Mutating a nanobody against a BrnT family toxin

The target is a BrnT family toxin from Verrucomicrobiota, or possibly one domain of it: MEFDWINSPAGLGDLTPREVEETFEDPFSIRLLPELDDSSDARYFILGRAVSGKLLFTVFWTDGKRYRIIQSRVMTEAEAGFYERKNAELNN

The starting binder is a nanobody (VHH): QVQLVESGGGSVQAGGSLRLSCAASGYTASILSTAWFRQAPGKGDERVAVIRRDSGSTNYADSVKGRFTISQDNAKNTVYLQMNSLKPEDTALYYCASAVKVLGLSFYVNWGQGTQVTVSS

Predicted complex (target, then binder):
Amino acid sequence: MEFDWINSPAGLGDLTPREVEETFEDPFSIRLLPELDDSSDARYFILGRAVSGKLLFTVFWTDGKRYRIIQSRVMTEAEAGFYERKNAELNN
Amino acid sequence: QVQLVESGGGSVQAGGSLRLSCAASGYTASILSTAWFRQAPGKGDERVAVIRRDSGSTNYADSVKGRFTISQDNAKNTVYLQMNSLKPEDTALYYCASAVKVLGLSFYVNWGQGTQVTVSS
């Protein structure tokens, strides 16, 4: 997994690149693709937990080998709830 | 939670046909639509076909129109992709995904592991 930070917009706020990369290593991460986004530059979303415990929502593009981060932020309460509920289902 | 398992991949000569299956299990009532995607090495993912569970409405990528047909058997919770007139450029890992409602919007959330399709000249 290779991240392309050179071309990523400045969409991290106070987050570090390493924290964002950690969420892709989260075994409970959830990848989402908006159904109505039919462009050739489809944007994926990932909900994942960094090593620090931060729950991050990240928007990215990938060609299967390289990952370009477009935006990352802490999850909203609703997003965190979805993340926790879906992972609770997997553990039952 | 929904699990998706693909089958039907393999090797075929150009001009040949294959039929892929995407079997869903678990909470299948949550599924709004099912799509087939493909990924060739070094290329981004391409959504090749979509079928809406409730209406049966379909949509196709221009690259496959007239050659591929998506269909569903909701009694078996299975979605099919009939691939005819196959070309070498159709060679890819094919995988299905199901879309569900998340936070008021529709997202592909359940992803299969994929089945390899190889088309030789």

Residues are numbered sequentially along each chain, not by an antibody scheme. The site on the target combines strand residues, including R31, L32, L33, P34, Y44 and F45, with loop residues E35 and D38 and a helical surface running from A78 to L90. The nanobody lays its CDR3 along the strand and against the helix, while its S33 and R52 bond with the target's E35 and its framework residues F37 and W111 lean on the target's L33.

Every structure and every verdict on binding here comes from computation, not measurement. Each variant is compared with the parent sequence, meaning the best design up to that point, and all mutations are in the binder.

1. Q: The binder's V102 touches the target's L32 and F82, and its L103 touches the target's A78 and E79. What verdict would you give V102->I/L103->F for binding the target? A: Favourable; predicted binding goes up, and this variant becomes the parent sequence. I102 keeps both of valine's partners. F103 meets the target's E79 and F82 in place of A78 and E79, and the binder's V109 also reaches F82. An aromatic ring against the helix's own phenylalanine is a plausible gain, but this variant alone cannot separate the two mutations.

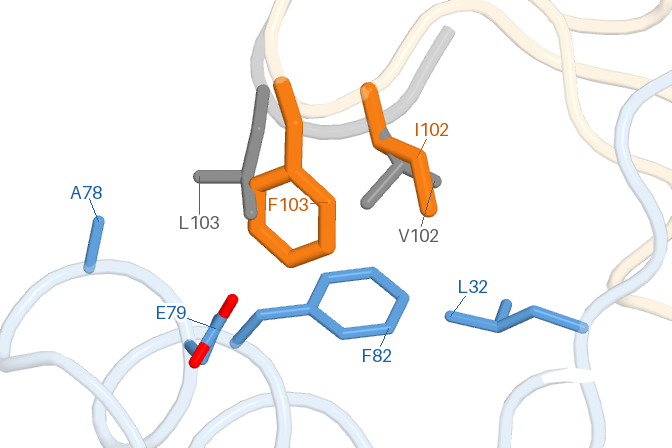
V102->I/L103->F near the target's L32, A78, E79 and F82, with old side chains in gray, new ones in orange and target residues in blue. Here and below, any dashes link polar atoms that lie close in one sampled model; a bond that most other predictions lack is treated as absent in the text.

2. Q: I102 now rests against the target's L32 and F82. How would you categorise I102->V: affinity-enhancing, affinity-reducing or affinity-neutral? A: Affinity-enhancing in the model, so the reversion is carried forward. V102 touches only the target's F82, and a backbone hydrogen bond between the binder's G44 and the target's D63 disappears, so the contacts do not explain the gain. The new parent sequence differs from the start only by L103->F, which isolates that mutation as beneficial.

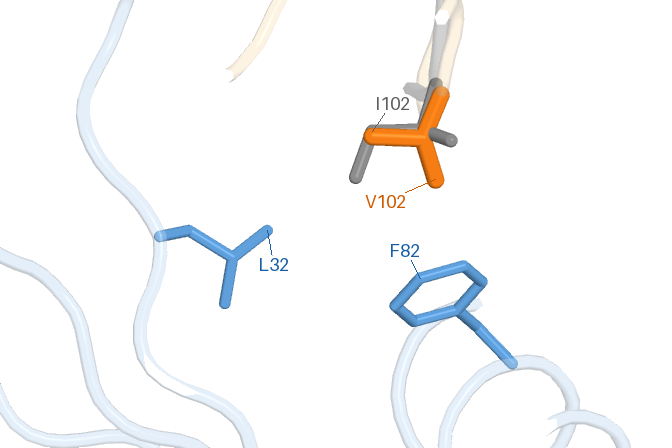
I102->V beside the target's L32 and F82.

3. Q: The binder's F107 nestles among the target's L32, L33, P34 and F45. Would the F107->W variant bind the target more weakly than the parent sequence, or more strongly? A: More weakly, the prediction says. W107 keeps all four partners, and the binder's F103 adds the target's A78. No lost contact accounts for the drop, though the larger indole may sit less comfortably in a hydrophobic patch that suits a phenyl ring.

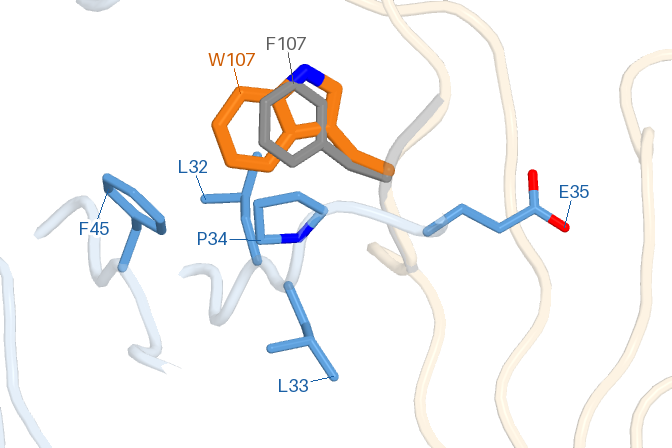
F107->W among the target's L32, L33, P34, E35 and F45.

4. Q: The binder's Y108 makes a backbone-to-backbone hydrogen bond with the target's L33 and lies against L33 and E35. In your opinion, does Y108->R push affinity up or down? A: Down, and a long way, by the calculation. The variant cannot be placed reliably on the target, so no new contacts can be described. Arginine might seem a natural partner for the target's E35, but it gives up the flat ring that probably shields the backbone pairing.

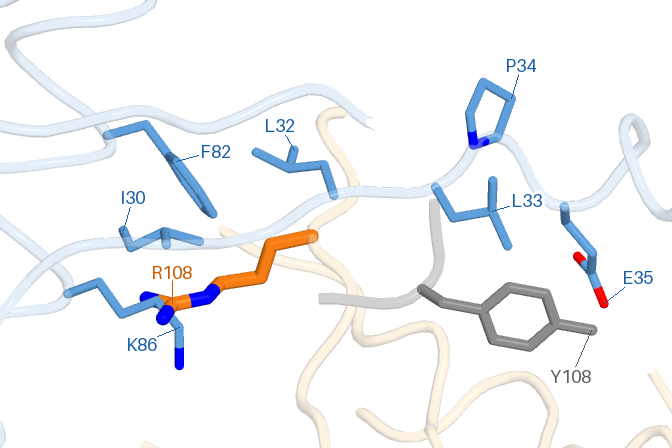
Y108->R laid onto the earlier design's pose, near the target's L32, L33, P34 and E35.

5. Q: With Y108 in place against the target's L33 and E35, does Y108->K reduce the binder's affinity? A: Yes, predicted affinity falls sharply, and again the model settles on no trustworthy binding mode. Two flexible, positively charged side chains now give the same result. This suggests that the position depends on aromatic packing, and that a charge complementary to the target's E35 is no substitute.

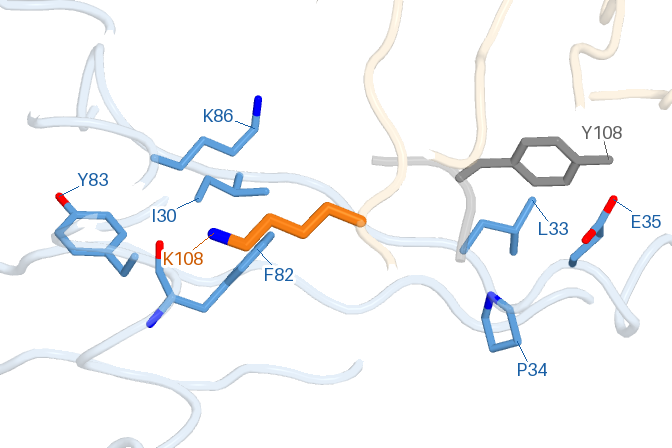
Y108->K laid onto the earlier design's pose, near the target's L33, P34 and E35.

6. Q: The binder's F103 contacts the target's E79 and F82, while its S106 lies against the target's E35 and hydrogen-bonds to it through both backbone and side chain. Could you tell me whether F103->V/S106->N makes a weaker binder? A: Yes, a much weaker one is predicted. N106 reproduces serine's interactions, whereas V103 has no lasting contact with the target. Valine being too short to reach the helix is the likelier cause, although asparagine is not tested alone and may contribute.

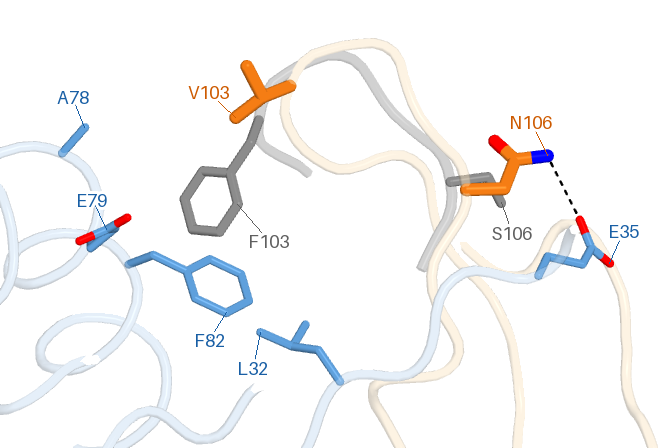
F103->V/S106->N with the target's L32, E35, A78, E79 and F82.

7. Q: The binder's N110 hydrogen-bonds to the target's K86. What is your verdict on N110->W? A: Strongly unfavourable; computed binding drops a long way. W110 still lies against the target's K86, but the hydrogen bond is gone. Asparagine's amide oxygen can accept a hydrogen bond from lysine, and tryptophan has no such oxygen, so extra bulk seems a poor exchange for a polar partner here.

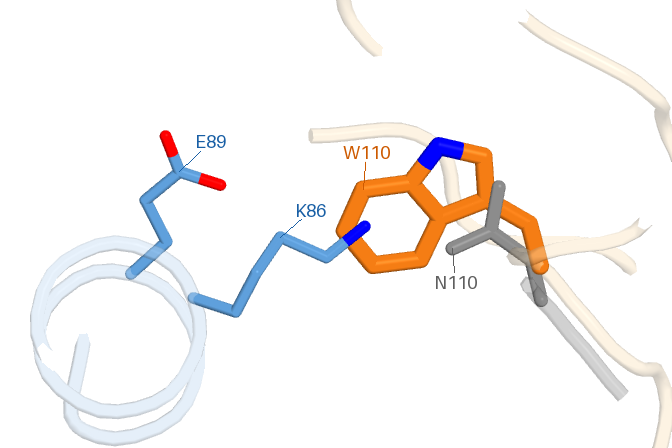
N110->W next to the target's K86 and E89.

8. Q: F103 sits against the target's E79 and F82, and the binder's V109 against the target's L32. Is F103->L/V109->A affinity-enhancing, affinity-reducing or affinity-neutral? A: Heavily affinity-reducing, as modelled. L103 holds on to E79 but loses F82, and A109 only grazes the target's I30, R31, L32 and K86. The binder's R47 also loses its contact and salt bridge with the target's D38. Leucine at 103 is already less favoured from the starting design, and shrinking 109 probably loosens the hydrophobic fit further, but the share of each is unknown.

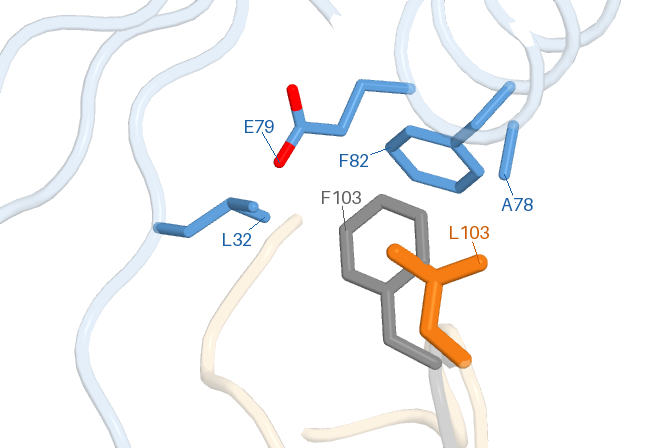
F103->L by the target's L32, A78, E79 and F82.

9. Q: V109 makes a nonpolar contact with the target's L32. Would V109->H bind more weakly or more strongly than the parent sequence? A: Far more weakly, most likely, since the prediction declines steeply and yields no dependable arrangement of the complex. Histidine is both larger and more polar than valine, and either property could be unwelcome next to a leucine.

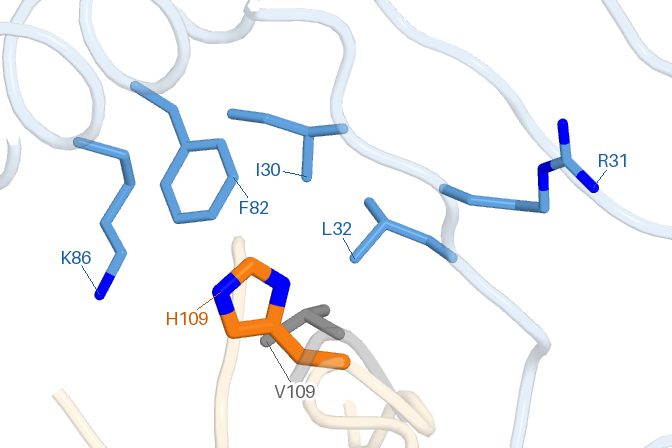
V109->H near the target's I30, R31, L32, F82 and K86.

10. Q: F107 has the target's L32, L33, P34 and F45 as its neighbours. Which way do you think F107->I pushes affinity? A: Steeply down, according to the model. I107 keeps three of these partners but loses L33, and the wider interface shifts. The binder's R47 trades its hydrogen bond to the backbone of the target's E35 for one to the backbone of L36. The binder's L105 meets the target's F45, and its Y108 hydrogen-bonds to the target's E35, while its Q1 and D45 let go of the target's E89 and Y44 respectively. Hydrophobicity alone seems insufficient: the size and flat shape of the phenyl ring probably help seat the loop.

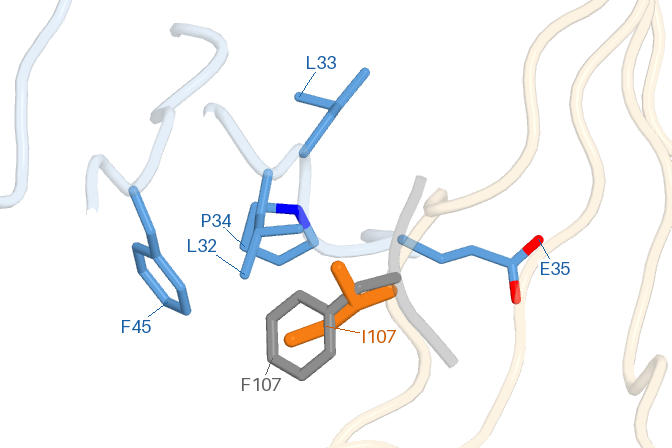
F107->I among the target's L32, L33, P34, E35 and F45.

11. Q: S106 grips the target's E35 through a backbone pairing, a side-chain hydrogen bond and close contact. Does S106->F reduce affinity? A: Yes, it reduces predicted affinity. F106 preserves the backbone pairing and still touches E35, but it has no hydroxyl to offer the glutamate. That missing hydrogen bond is the likely cost.

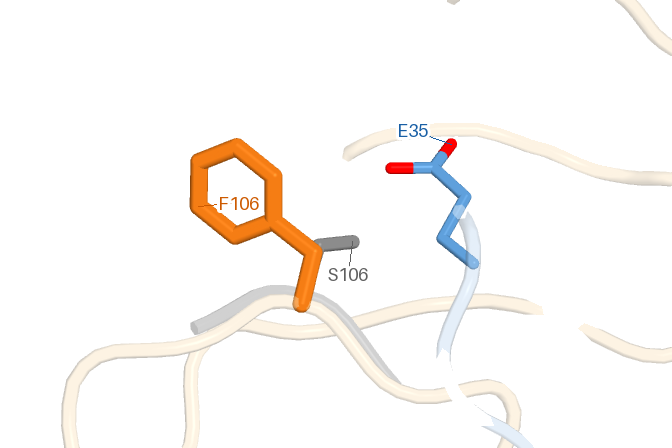
S106->F beside the target's E35.

12. Q: V102 leans on the target's F82, and V109 on the target's L32. I wonder, does V102->F/V109->D make this a weaker binder? A: Yes, far weaker in the computation, with no reliable docked structure. Aspartate puts a charge against a hydrophobic partner, and phenylalanine may crowd a position where even isoleucine does less well than valine. Either or both could be responsible.

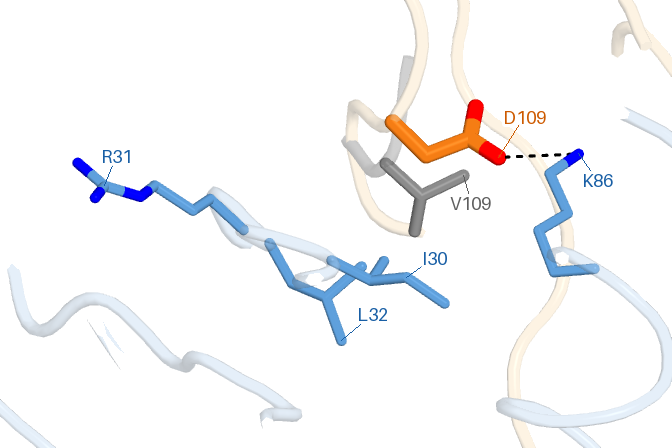
V109->D near the target's I30, R31, L32 and K86.

13. Q: Y108 pairs its backbone with the target's L33 and sets its ring against L33 and E35. How do you rate Y108->W for binding? A: Unfavourable; predicted binding goes down, though less than with arginine or lysine. W108 retains the backbone hydrogen bond and both neighbours, and the binder's A99 newly touches the target's E35. An aromatic ring appears to preserve the binding mode, but the contacts do not show why tyrosine does better.

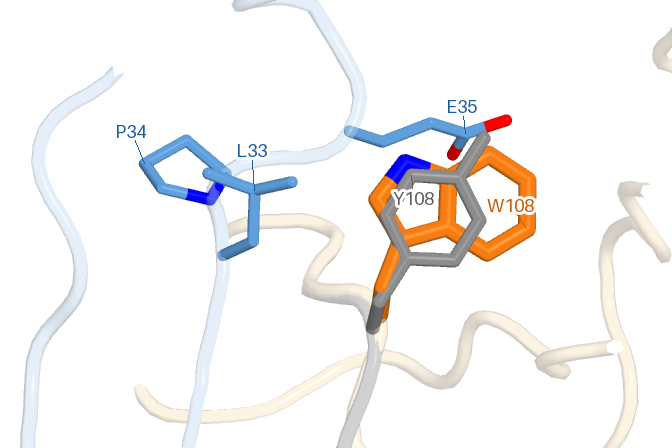
Y108->W with the target's L33, P34 and E35.

14. Q: F107 covers the target's L32, L33, P34 and F45, and V109 adjoins the same L32. Would you class F107->K/V109->H as enhancing affinity, reducing it or neutral? A: Reducing it greatly, by prediction, and the position of the binder becomes uncertain. V109->H is already very damaging alone, so the effect of lysine cannot be read separately. On general chemical grounds, a charge is a poor match for this nonpolar patch.

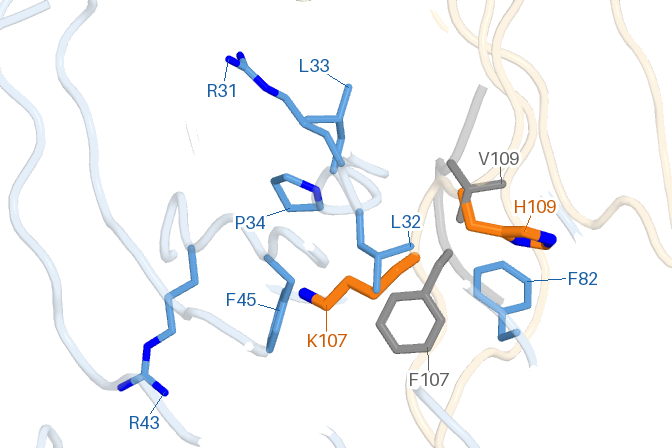
F107->K/V109->H near the target's R31, L32, L33, P34, F45 and F82.

15. Q: F103 lies against the target's E79 and F82. Would F103->Y bind more weakly than the parent sequence, or more strongly? A: Much more weakly, the model expects, and it finds no convincing placement for the variant. Tyrosine adds only a hydroxyl. The tip of the ring may point into a tight or nonpolar space where that group has no room or partner, but without a reliable structure this is conjecture.

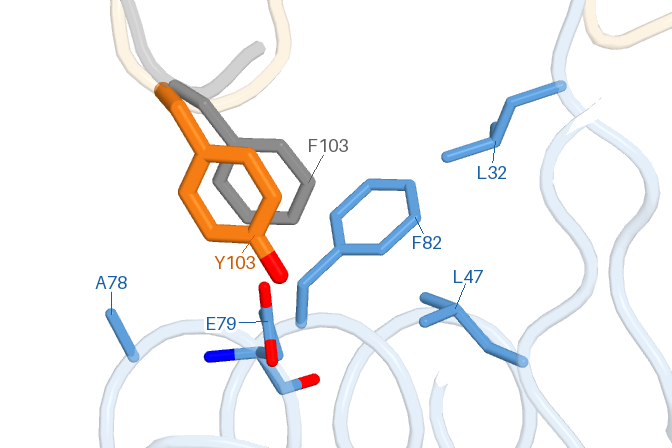
F103->Y near the target's L32, L47, A78, E79 and F82.

16. Q: The binder's L105, in CDR3, has no persistent contact with the target. In your view, does L105->G push affinity up or down? A: Up, in the prediction, and this variant becomes the parent sequence. G105 has no stable contact either, but the binder's F103 now also reaches the target's L32. The benefit is probably indirect: glycine allows backbone angles that leucine disfavours, which may let the loop settle F103 more snugly.

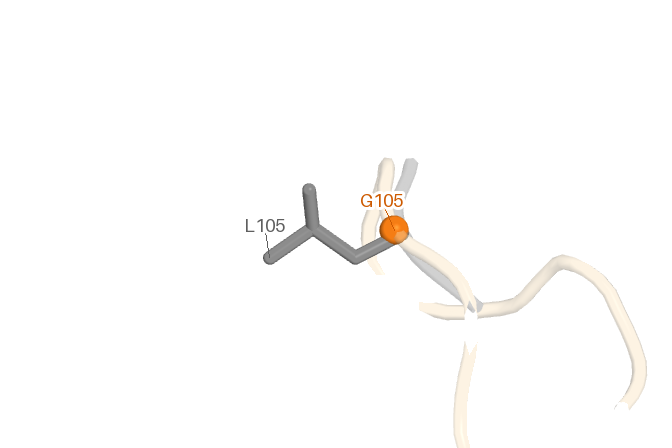
L105->G, with no target residue close enough to be drawn.

The best design overall is variant 16, which differs from the start by L103->F/L105->G: QVQLVESGGGSVQAGGSLRLSCAASGYTASILSTAWFRQAPGKGDERVAVIRRDSGSTNYADSVKGRFTISQDNAKNTVYLQMNSLKPEDTALYYCASAVKVFGGSFYVNWGQGTQVTVSS

Its predicted binding is far better than that of the starting design, and the modelled interface is of moderate confidence.

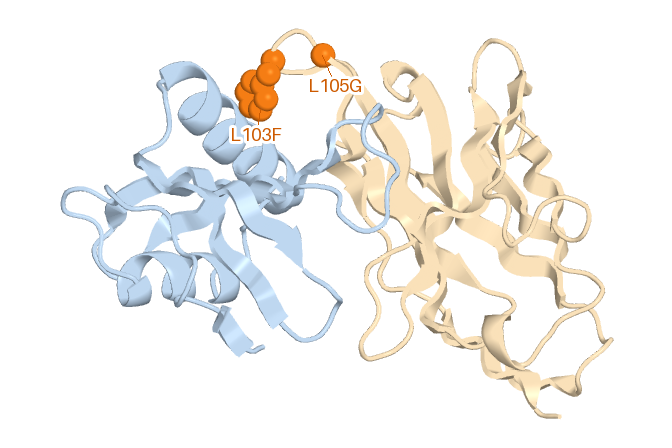
The whole final complex, with the target in pale blue, the binder in pale orange and the side chains that differ from the start as orange spheres.

For this target, the predictions favour a CDR3 that pairs its backbone with the target's L33 and E35 and covers the nonpolar surface around L32, P34, F45 and F82 with closely fitting side chains. In the binder, that means phenylalanine at 103 and 107, tyrosine at 108 and compact valines at 102 and 109, with glycine at 105, where no side chain seems needed. They also favour small polar partners for the target's charges: S106 for E35 and N110 for K86. Around this core, the binder's S33, R47 and R52 engage the target's acidic E35 and D38, and its F37 and W111 cover the target's L33, although none of these supporting positions is varied here.

The predictions argue against positive charge at 108, histidine at 109, a hydroxyl on the ring at 103, and smaller aliphatic replacements for either phenylalanine. They also disfavour bulky aromatics in place of the hydrogen bonders at 106 and 110, and tryptophan at 107 or 108 even though it keeps the same neighbours.